# Nanobody mutations at a helical surface of spore protein Tlp

The surface covered by the nanobody on spore protein Tlp, from Bacillales, comprised two helical stretches and the short loop between them. Nonpolar side chains clustered in and beside the loop, while the flanking helices presented mainly charged and polar groups.

Target sequence: MKNNRHEVFNKGSENAISLGKMINNTKENIHEAEISKEFALPDELENIEEKNARRRTAIAELEEQIKERKAAKARRESFK

Starting nanobody (VHH) sequence: EVQLVESGGGLVQPGGSLRLSCAASGFTFSDSDMSWVRQAPGKGLEWIGRITSKGYLQYNPSLESLVTISRDNSKNTLYLQMNSLRAEDTATYYCARLKLSSDGTHIRMDYWGQGTTVTVSS

The predicted pose of the binder on its target:
Amino acid sequence: MKNNRHEVFNKGSENAISLGKMINNTKENIHEAEISKEFALPDELENIEEKNARRRTAIAELEEQIKERKAAKARRESFK
Amino acid sequence: EVQLVESGGGLVQPGGSLRLSCAASGFTFSDSDMSWVRQAPGKGLEWIGRITSKGYLQYNPSLESLVTISRDNSKNTLYLQMNSLRAEDTATYYCARLKLSSDGTHIRMDYWGQGTTVTVSS
Repeated sequence: MKNNRHEVFNKGSENAISLGKMINNTKENIHEAEISKEFALPDELENIEEKNARRRTAIAELEEQIKERKAAKARRESFK
Repeated sequence: EVQLVESGGGLVQPGGSLRLSCAASGFTFSDSDMSWVRQAPGKGLEWIGRITSKGYLQYNPSLESLVTISRDNSKNTLYLQMNSLRAEDTATYYCARLKLSSDGTHIRMDYWGQGTTVTVSS
């Protein structure tokens, strides 16, 4: 009865894991790009700074989505 | 197979000069950005500088007055000229190939040579 593999891989579980993975991958890209600044030509340095700023904004948006999902779940489970 | 082989290291007196070479094979050297890095005994890696495939140069500011990087694409060879050498320049010197990511935000050294040792001693 509880041995149904399809229920373990439902859509909601995949979405939560996907958001967390996206945040972690983006944080690692920021860190590696910050290290690259030491070796960068002036044009490359400007590009790194611009794209890392965009990456930080994307992380903040994803973190807000996770926070909203947790709040919505908590409201549903509280019965009001 | 990518190979990078450094040479020209040895014992040199303080105030002296030395020219290191890096022979490259197994890739299109003229299309590649290249770099020099050194490691003093018991210390971490210190970046010296880089030369792009088009010949543009970037140096570690603390070393810029002491070093010159050049390349000879007809010989698939990278060079490091060092002048006014001091005891603190004692290190193993490596050449490395640089790779820039497609979005231009990551610079990596994907292949390294075995190194050549420079000892500056009176």

All structures and effects on binding described here came from computation, not from experiment.

In the starting model, the binder's CDR3 reached both helices. Asp103, Gly104 and Thr105 faced the second, around target Asn47, Ile48, Lys51 and Arg55, while binder His106, Ile107, Arg108 and Met109 followed the first, from target Asn29 to the start of the loop. Framework Trp47 rested against target Glu38 and Phe39, and CDR2 Arg50 linked target Phe39 and Glu44. Each mutant was made from, and compared with, the running best, initially the starting sequence.

## CDR3 across the two helices

The predicted effect of I107K on binding was strongly unfavorable. Binder Ile107 had lain against target Ser36, Phe39 and Ala40, with a hydrogen bond from its backbone to Ser36. With lysine there, the nanobody could not be placed reliably, plausibly because a charged group is costly to bury against this largely nonpolar patch.

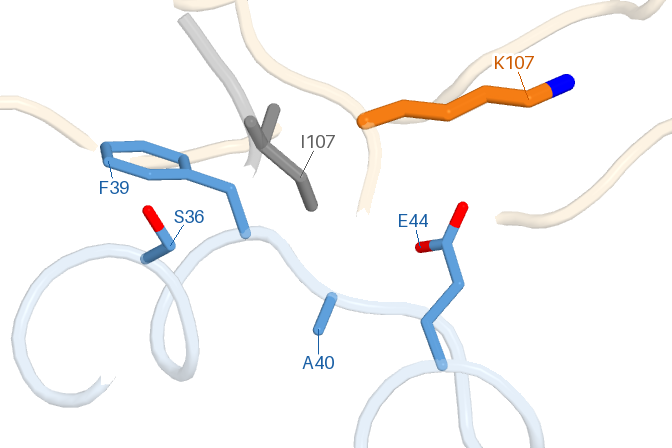
The I107K site, with the old side chain in gray, the new one in orange, and target Ser36, Phe39, Ala40 and Glu44 in blue. These views use one predicted model apiece and draw its polar contacts as dashes; only those that persist from model to model count as bonds in the text.

H106K seemed to help binding in the model and was carried forward. Binder His106 had hydrogen-bonded to the backbone of target Asn29 and touched Asn29, Glu32 and Ala33. Lysine also bonded to Asn29 and stayed against Glu32 and Ala33. Its flexibility and its positive charge near Glu32 may have outweighed the drawback of approaching target Arg55, which is also positive.

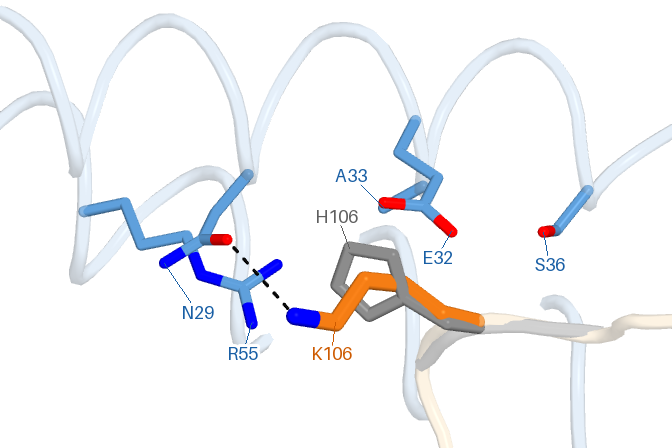
H106K shown with target Asn29, Glu32, Ala33, Ser36 and Arg55.

The T105S mutant was expected to bind on par with the running best and was not retained. Binder Thr105 had contacted target Ile48, Lys51 and Arg55 and hydrogen-bonded to Arg55. Serine, one methyl group smaller, preserved that bond and the packing against Lys51. Elsewhere, binder Met109 regained a contact with target Phe39 that had lapsed, and binder Lys106 no longer lay near Arg55.

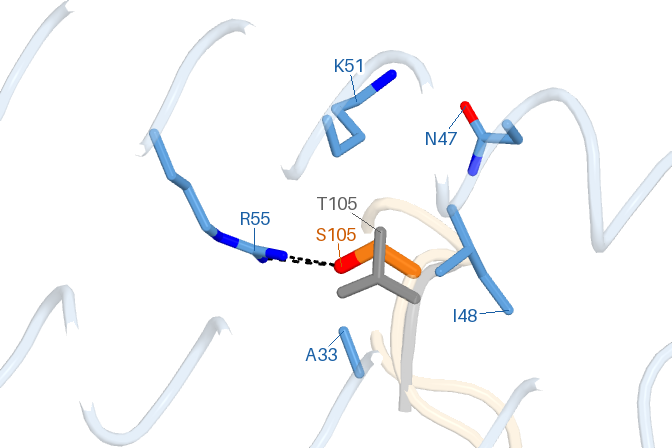
T105S shown with target Ala33, Asn47, Ile48, Lys51 and Arg55.

For D103G, the computed effect on binding was highly unfavorable. Binder Asp103 had formed a salt bridge with target Arg55, leaned on Lys51 and bonded through its backbone to Asn47. The mutant gave no dependable complex. Glycine removes the carboxylate and loosens the backbone, and either change could have unsettled this part of CDR3.

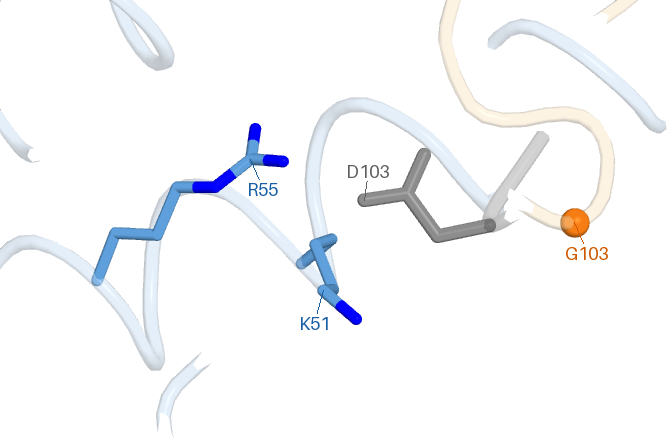
D103G beside target Lys51 and Arg55.

K106Y appeared to hurt predicted binding severely. Binder Lys106 had bonded to target Asn29 while lying along Glu32 and Ala33, but the position of the tyrosine mutant remained uncertain. A site that accommodated histidine and lysine may have had too little room for a larger, rigid ring.

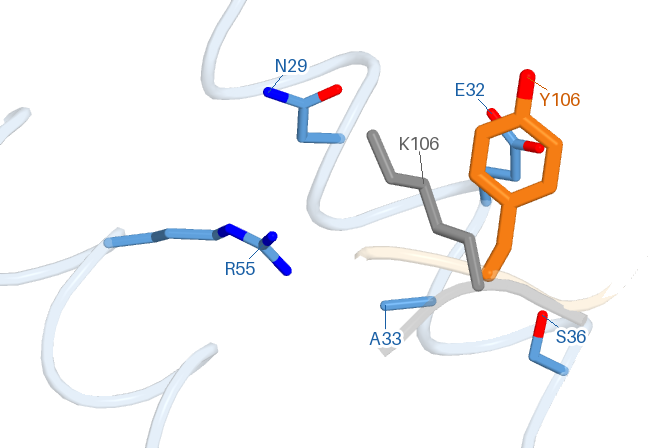
K106Y laid onto the earlier design's pose, with target Asn29, Glu32, Ala33, Ser36 and Arg55.

The D103R mutant was predicted to bind far more weakly than the running best. The binder aspartate that had paired with target Arg55 became a long, positive residue, and no trustworthy arrangement emerged. Repulsion from target Lys51 and Arg55 probably added to the loss of the salt bridge.

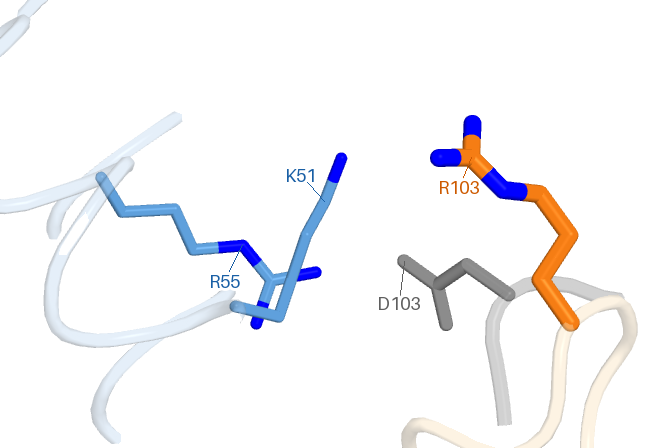
D103R beside target Lys51 and Arg55.

The modelled effect of G104L on binding was strongly adverse. Binder Gly104 had made a backbone hydrogen bond to target Asn47, whereas the leucine mutant could not be positioned with confidence. This close approach may have required the absence of a side chain, or a backbone conformation that glycine adopts most easily.

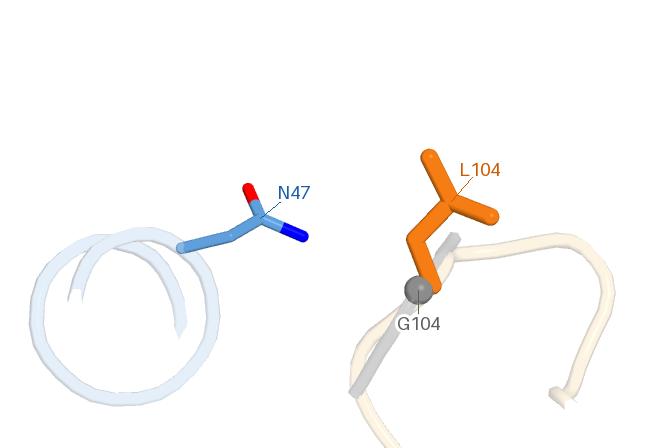
G104L beside target Asn47.

## The rim around target Phe39 and the adjoining helices

M109F appeared to improve modelled binding and joined H106K in the running best. Binder Met109, in CDR3, had by then no consistent contact with the target, whereas phenylalanine settled against target Phe39. Packing between the two aromatic rings was a likely source of the gain. Binder Arg50 also picked up a contact with target Leu41, and binder Asp103 lost its contact with Lys51.

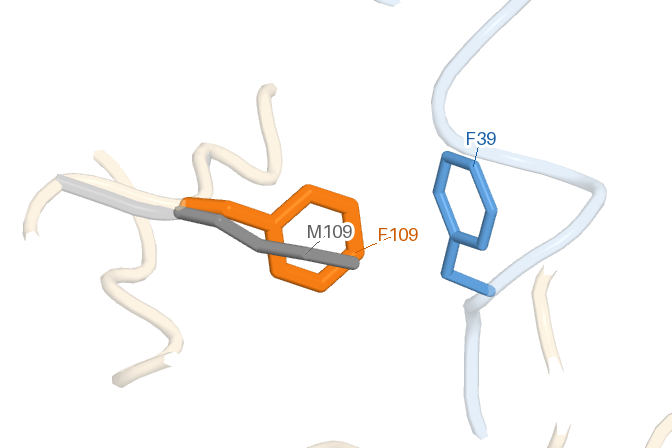
M109F beside target Phe39.

Much weaker binding than that of the running best was expected for R108N. Binder Arg108 had formed a salt bridge with target Glu32, and the shorter, neutral asparagine found no lasting partner. Binder Lys106 paired with Glu32 instead and was no longer close to target Arg55, but this apparently could not replace the arginine.

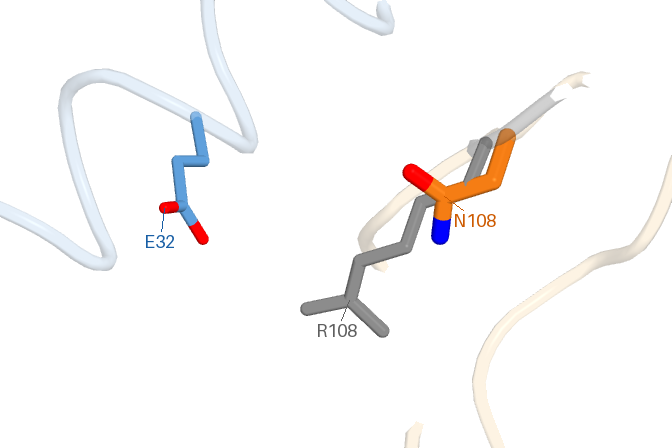
R108N beside target Glu32.

F109Y had a large unfavorable effect on predicted binding. Where binder Phe109 had rested against target Phe39, tyrosine only grazed it. The two side chains differ by a single hydroxyl, which suggested that the added bulk or polarity at the ring tip prevented close packing.

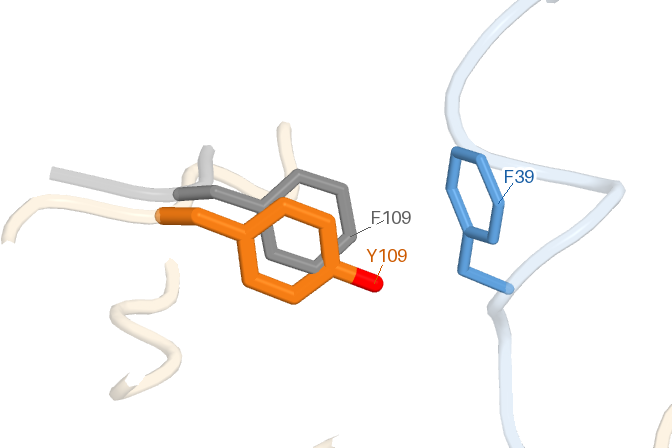
F109Y beside target Phe39.

T105S, now made on the H106K+M109F background, seemed not to matter for computed binding, and threonine was kept. Both binder side chains touched target Ile48 and Lys51 and hydrogen-bonded to Arg55, so the methyl group appeared dispensable. In the mutant, binder Asp103 recovered its contact with target Lys51, while binder Arg50 lost that with Leu41.

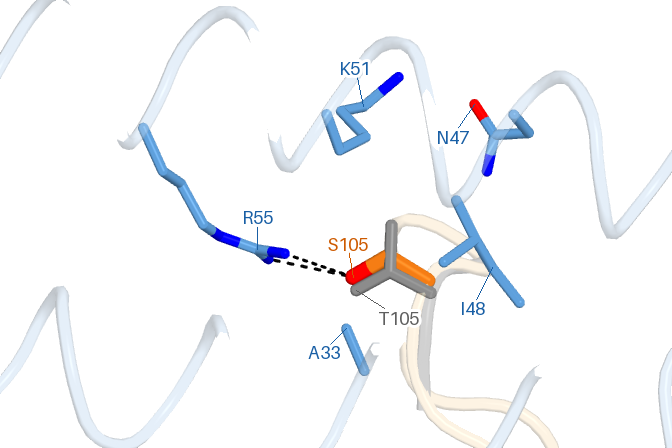
T105S among target Ala33, Asn47, Ile48, Lys51 and Arg55.

## The connecting loop and its flanks

The R50Y mutant was expected to bind far less well than the running best. Binder Arg50, in CDR2, had hydrogen-bonded to the backbone of target Phe39, touched Leu41 and formed a salt bridge with Glu44. Tyrosine yielded no reliable complex. Although it can donate a hydrogen bond, it lacks the charge that presumably anchored this position to Glu44.

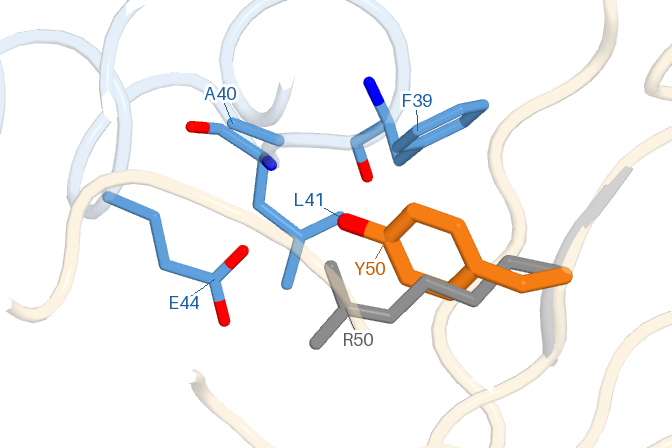
R50Y laid onto the earlier design's pose, with target Phe39, Ala40, Leu41 and Glu44.

The computed consequence of I107S for binding was very unfavorable. Binder Ile107 had filled the space beside target Ser36, Phe39 and Ala40, and serine left the binding mode unresolved. Since a small polar residue and a long charged one both fared badly, the site seemed to need nonpolar bulk.

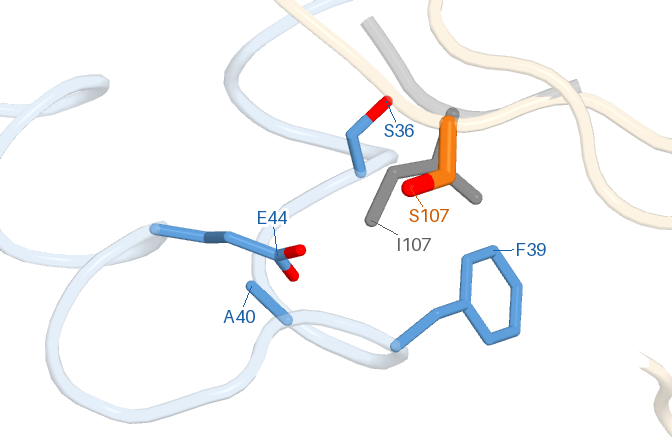
I107S laid onto the earlier design's pose, with target Ser36, Phe39, Ala40 and Glu44.

Q58K seemed to strengthen binding in the model and was added to the running best. Binder Gln58, in CDR2, had hydrogen-bonded to the backbone of target Ala40 and lain against Leu41. Lysine kept the bond and shifted its packing to Ala40, while binder Arg50 also lost contact with Leu41. These small changes did not clearly explain the gain, although a positive charge may have suited the vicinity of target Glu38 and Glu44.

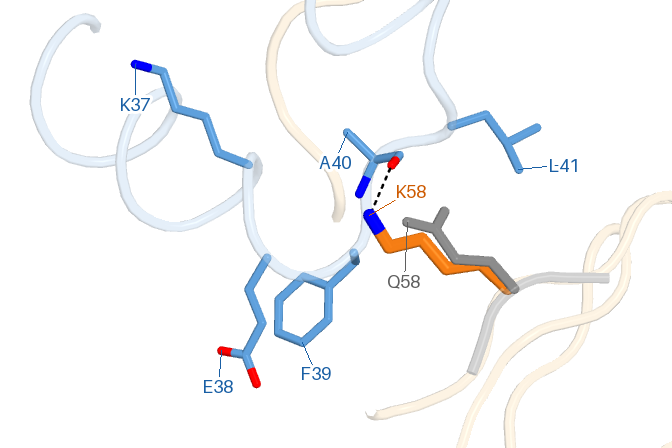
Q58K shown with target Lys37, Glu38, Phe39, Ala40 and Leu41.

## The basic patch at target Lys51 and Arg55

The D103Q mutant was predicted to bind much more weakly than the running best. Glutamine preserved the binder's backbone bond to target Asn47, but lost the packing against Lys51 and reduced the Arg55 salt bridge to a hydrogen bond. New interactions of binder Arg50, Lys58 and Lys106, with target Leu41, Glu38 and Glu32 respectively, did not compensate. Together with the glycine and arginine mutants, this pointed to a need for negative charge at position 103.

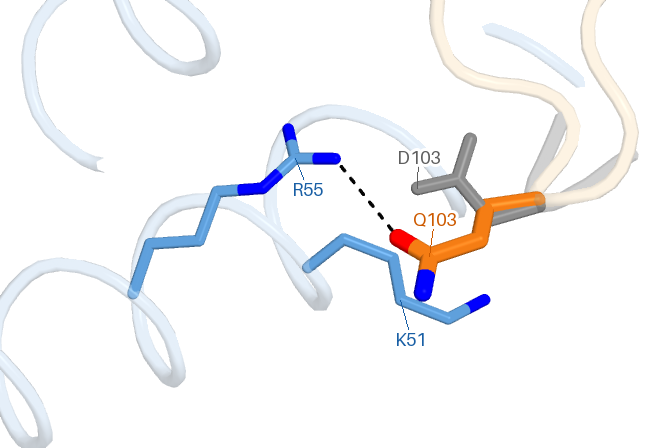
D103Q with the old binder laid onto the new pose, beside target Lys51 and Arg55.

The effect of T105V on modelled binding was strongly unfavorable. Valine resembles threonine in shape and contacted target Ala33, Asn47, Ile48 and Lys51, but lost the hydrogen bond and packing with Arg55. Binder Asp103 gained a backbone bond to Lys51, and binder Lys106 moved away from Ala33 and Arg55 and formed a salt bridge with target Glu32. Because serine had been tolerated, the hydroxyl was probably the important feature at position 105.

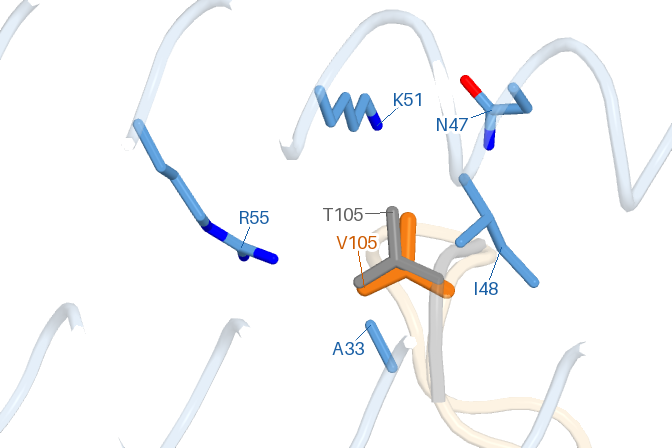
T105V among target Ala33, Asn47, Ile48, Lys51 and Arg55.

## CDR2 and CDR3 around target Phe39 and Ala40

R50F appeared to impair predicted binding greatly. Phenylalanine could supply neither the hydrogen bond from binder Arg50 to the backbone of target Phe39 nor the salt bridge to Glu44, and no credible placement was obtained. As with tyrosine, an aromatic ring seemed a poor substitute for the charged guanidinium group.

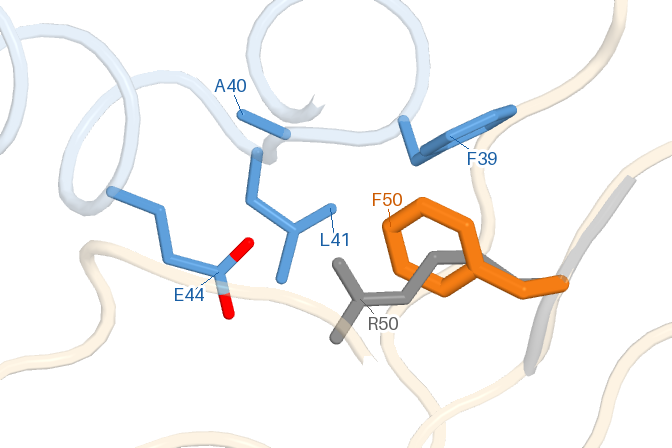
R50F laid onto the earlier design's pose, with target Phe39, Ala40, Leu41 and Glu44.

The F109I mutant was expected to bind more weakly than the running best. Unlike binder Phe109, isoleucine held no stable contact with target Phe39. Binder Lys58 also lost its bond to target Ala40, while binder Tyr56 and Arg108 gained packing against target Leu41 and Glu32, respectively. Hydrophobicity alone appeared insufficient without the reach and flat face of phenylalanine.

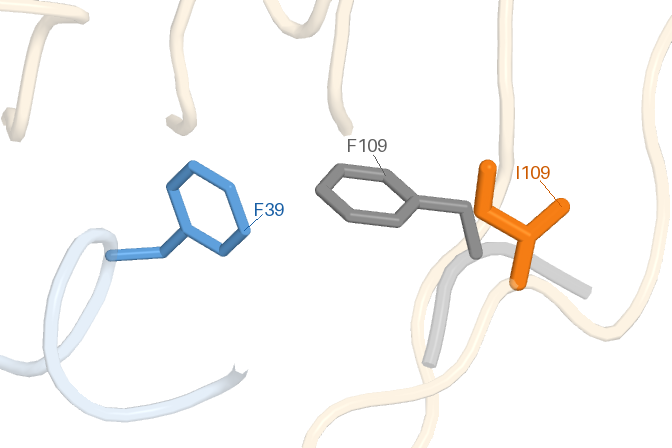
F109I beside target Phe39.

For K58T, the predicted effect on binding was sharply unfavorable. Binder Lys58 had touched target Ala40 and bonded to its backbone, whereas the threonine mutant had no well-defined position. Glutamine and lysine had both reached that backbone, and the short, branched threonine probably could not.

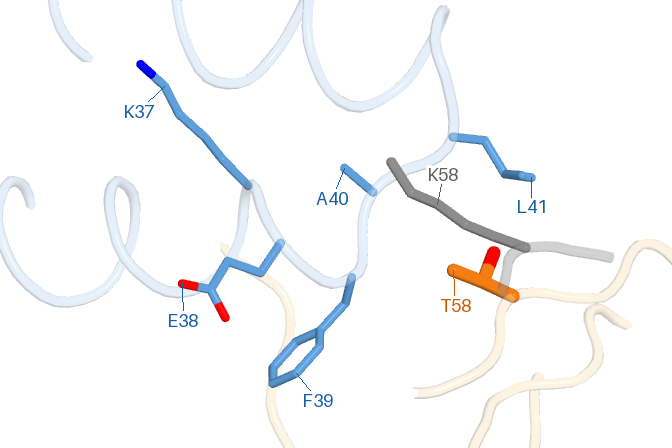
K58T shown with target Lys37, Glu38, Phe39, Ala40 and Leu41.

## The interface as a whole

The best design overall was Q58K+H106K+M109F. It was predicted to bind far better than the starting nanobody, and its interface was modelled with moderate confidence.

Final nanobody sequence: EVQLVESGGGLVQPGGSLRLSCAASGFTFSDSDMSWVRQAPGKGLEWIGRITSKGYLKYNPSLESLVTISRDNSKNTLYLQMNSLRAEDTATYYCARLKLSSDGTKIRFDYWGQGTTVTVSS

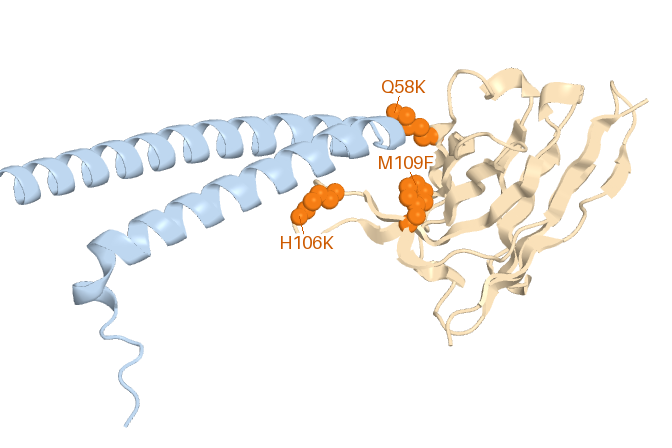
The whole final complex, with the target in pale blue, the binder in pale orange and the side chains that differ from the start as orange spheres.

The predictions favored a binder that covered the nonpolar patch at target Phe39 and matched the charges around it. Binder Ile107 and Phe109 supplied the nonpolar packing, alongside Trp47, which was not varied. Salt bridges joined binder Arg50 to target Glu44, binder Asp103 to target Arg55, and binder Arg108 to target Glu32. Elsewhere on the binder, the models preferred glycine at 104, a small hydroxyl-bearing side chain at 105, and lysine, a long and flexible hydrogen-bond donor, at 58 and 106.

The same predictions argued against neutralizing or reversing the binder's salt-bridging residues, placing polar groups at 107, adding bulk at 104 or removing the hydroxyl at 105. They also disfavored a large ring at 106, a short side chain at 58, and a hydroxylated ring or branched aliphatic side chain at 109.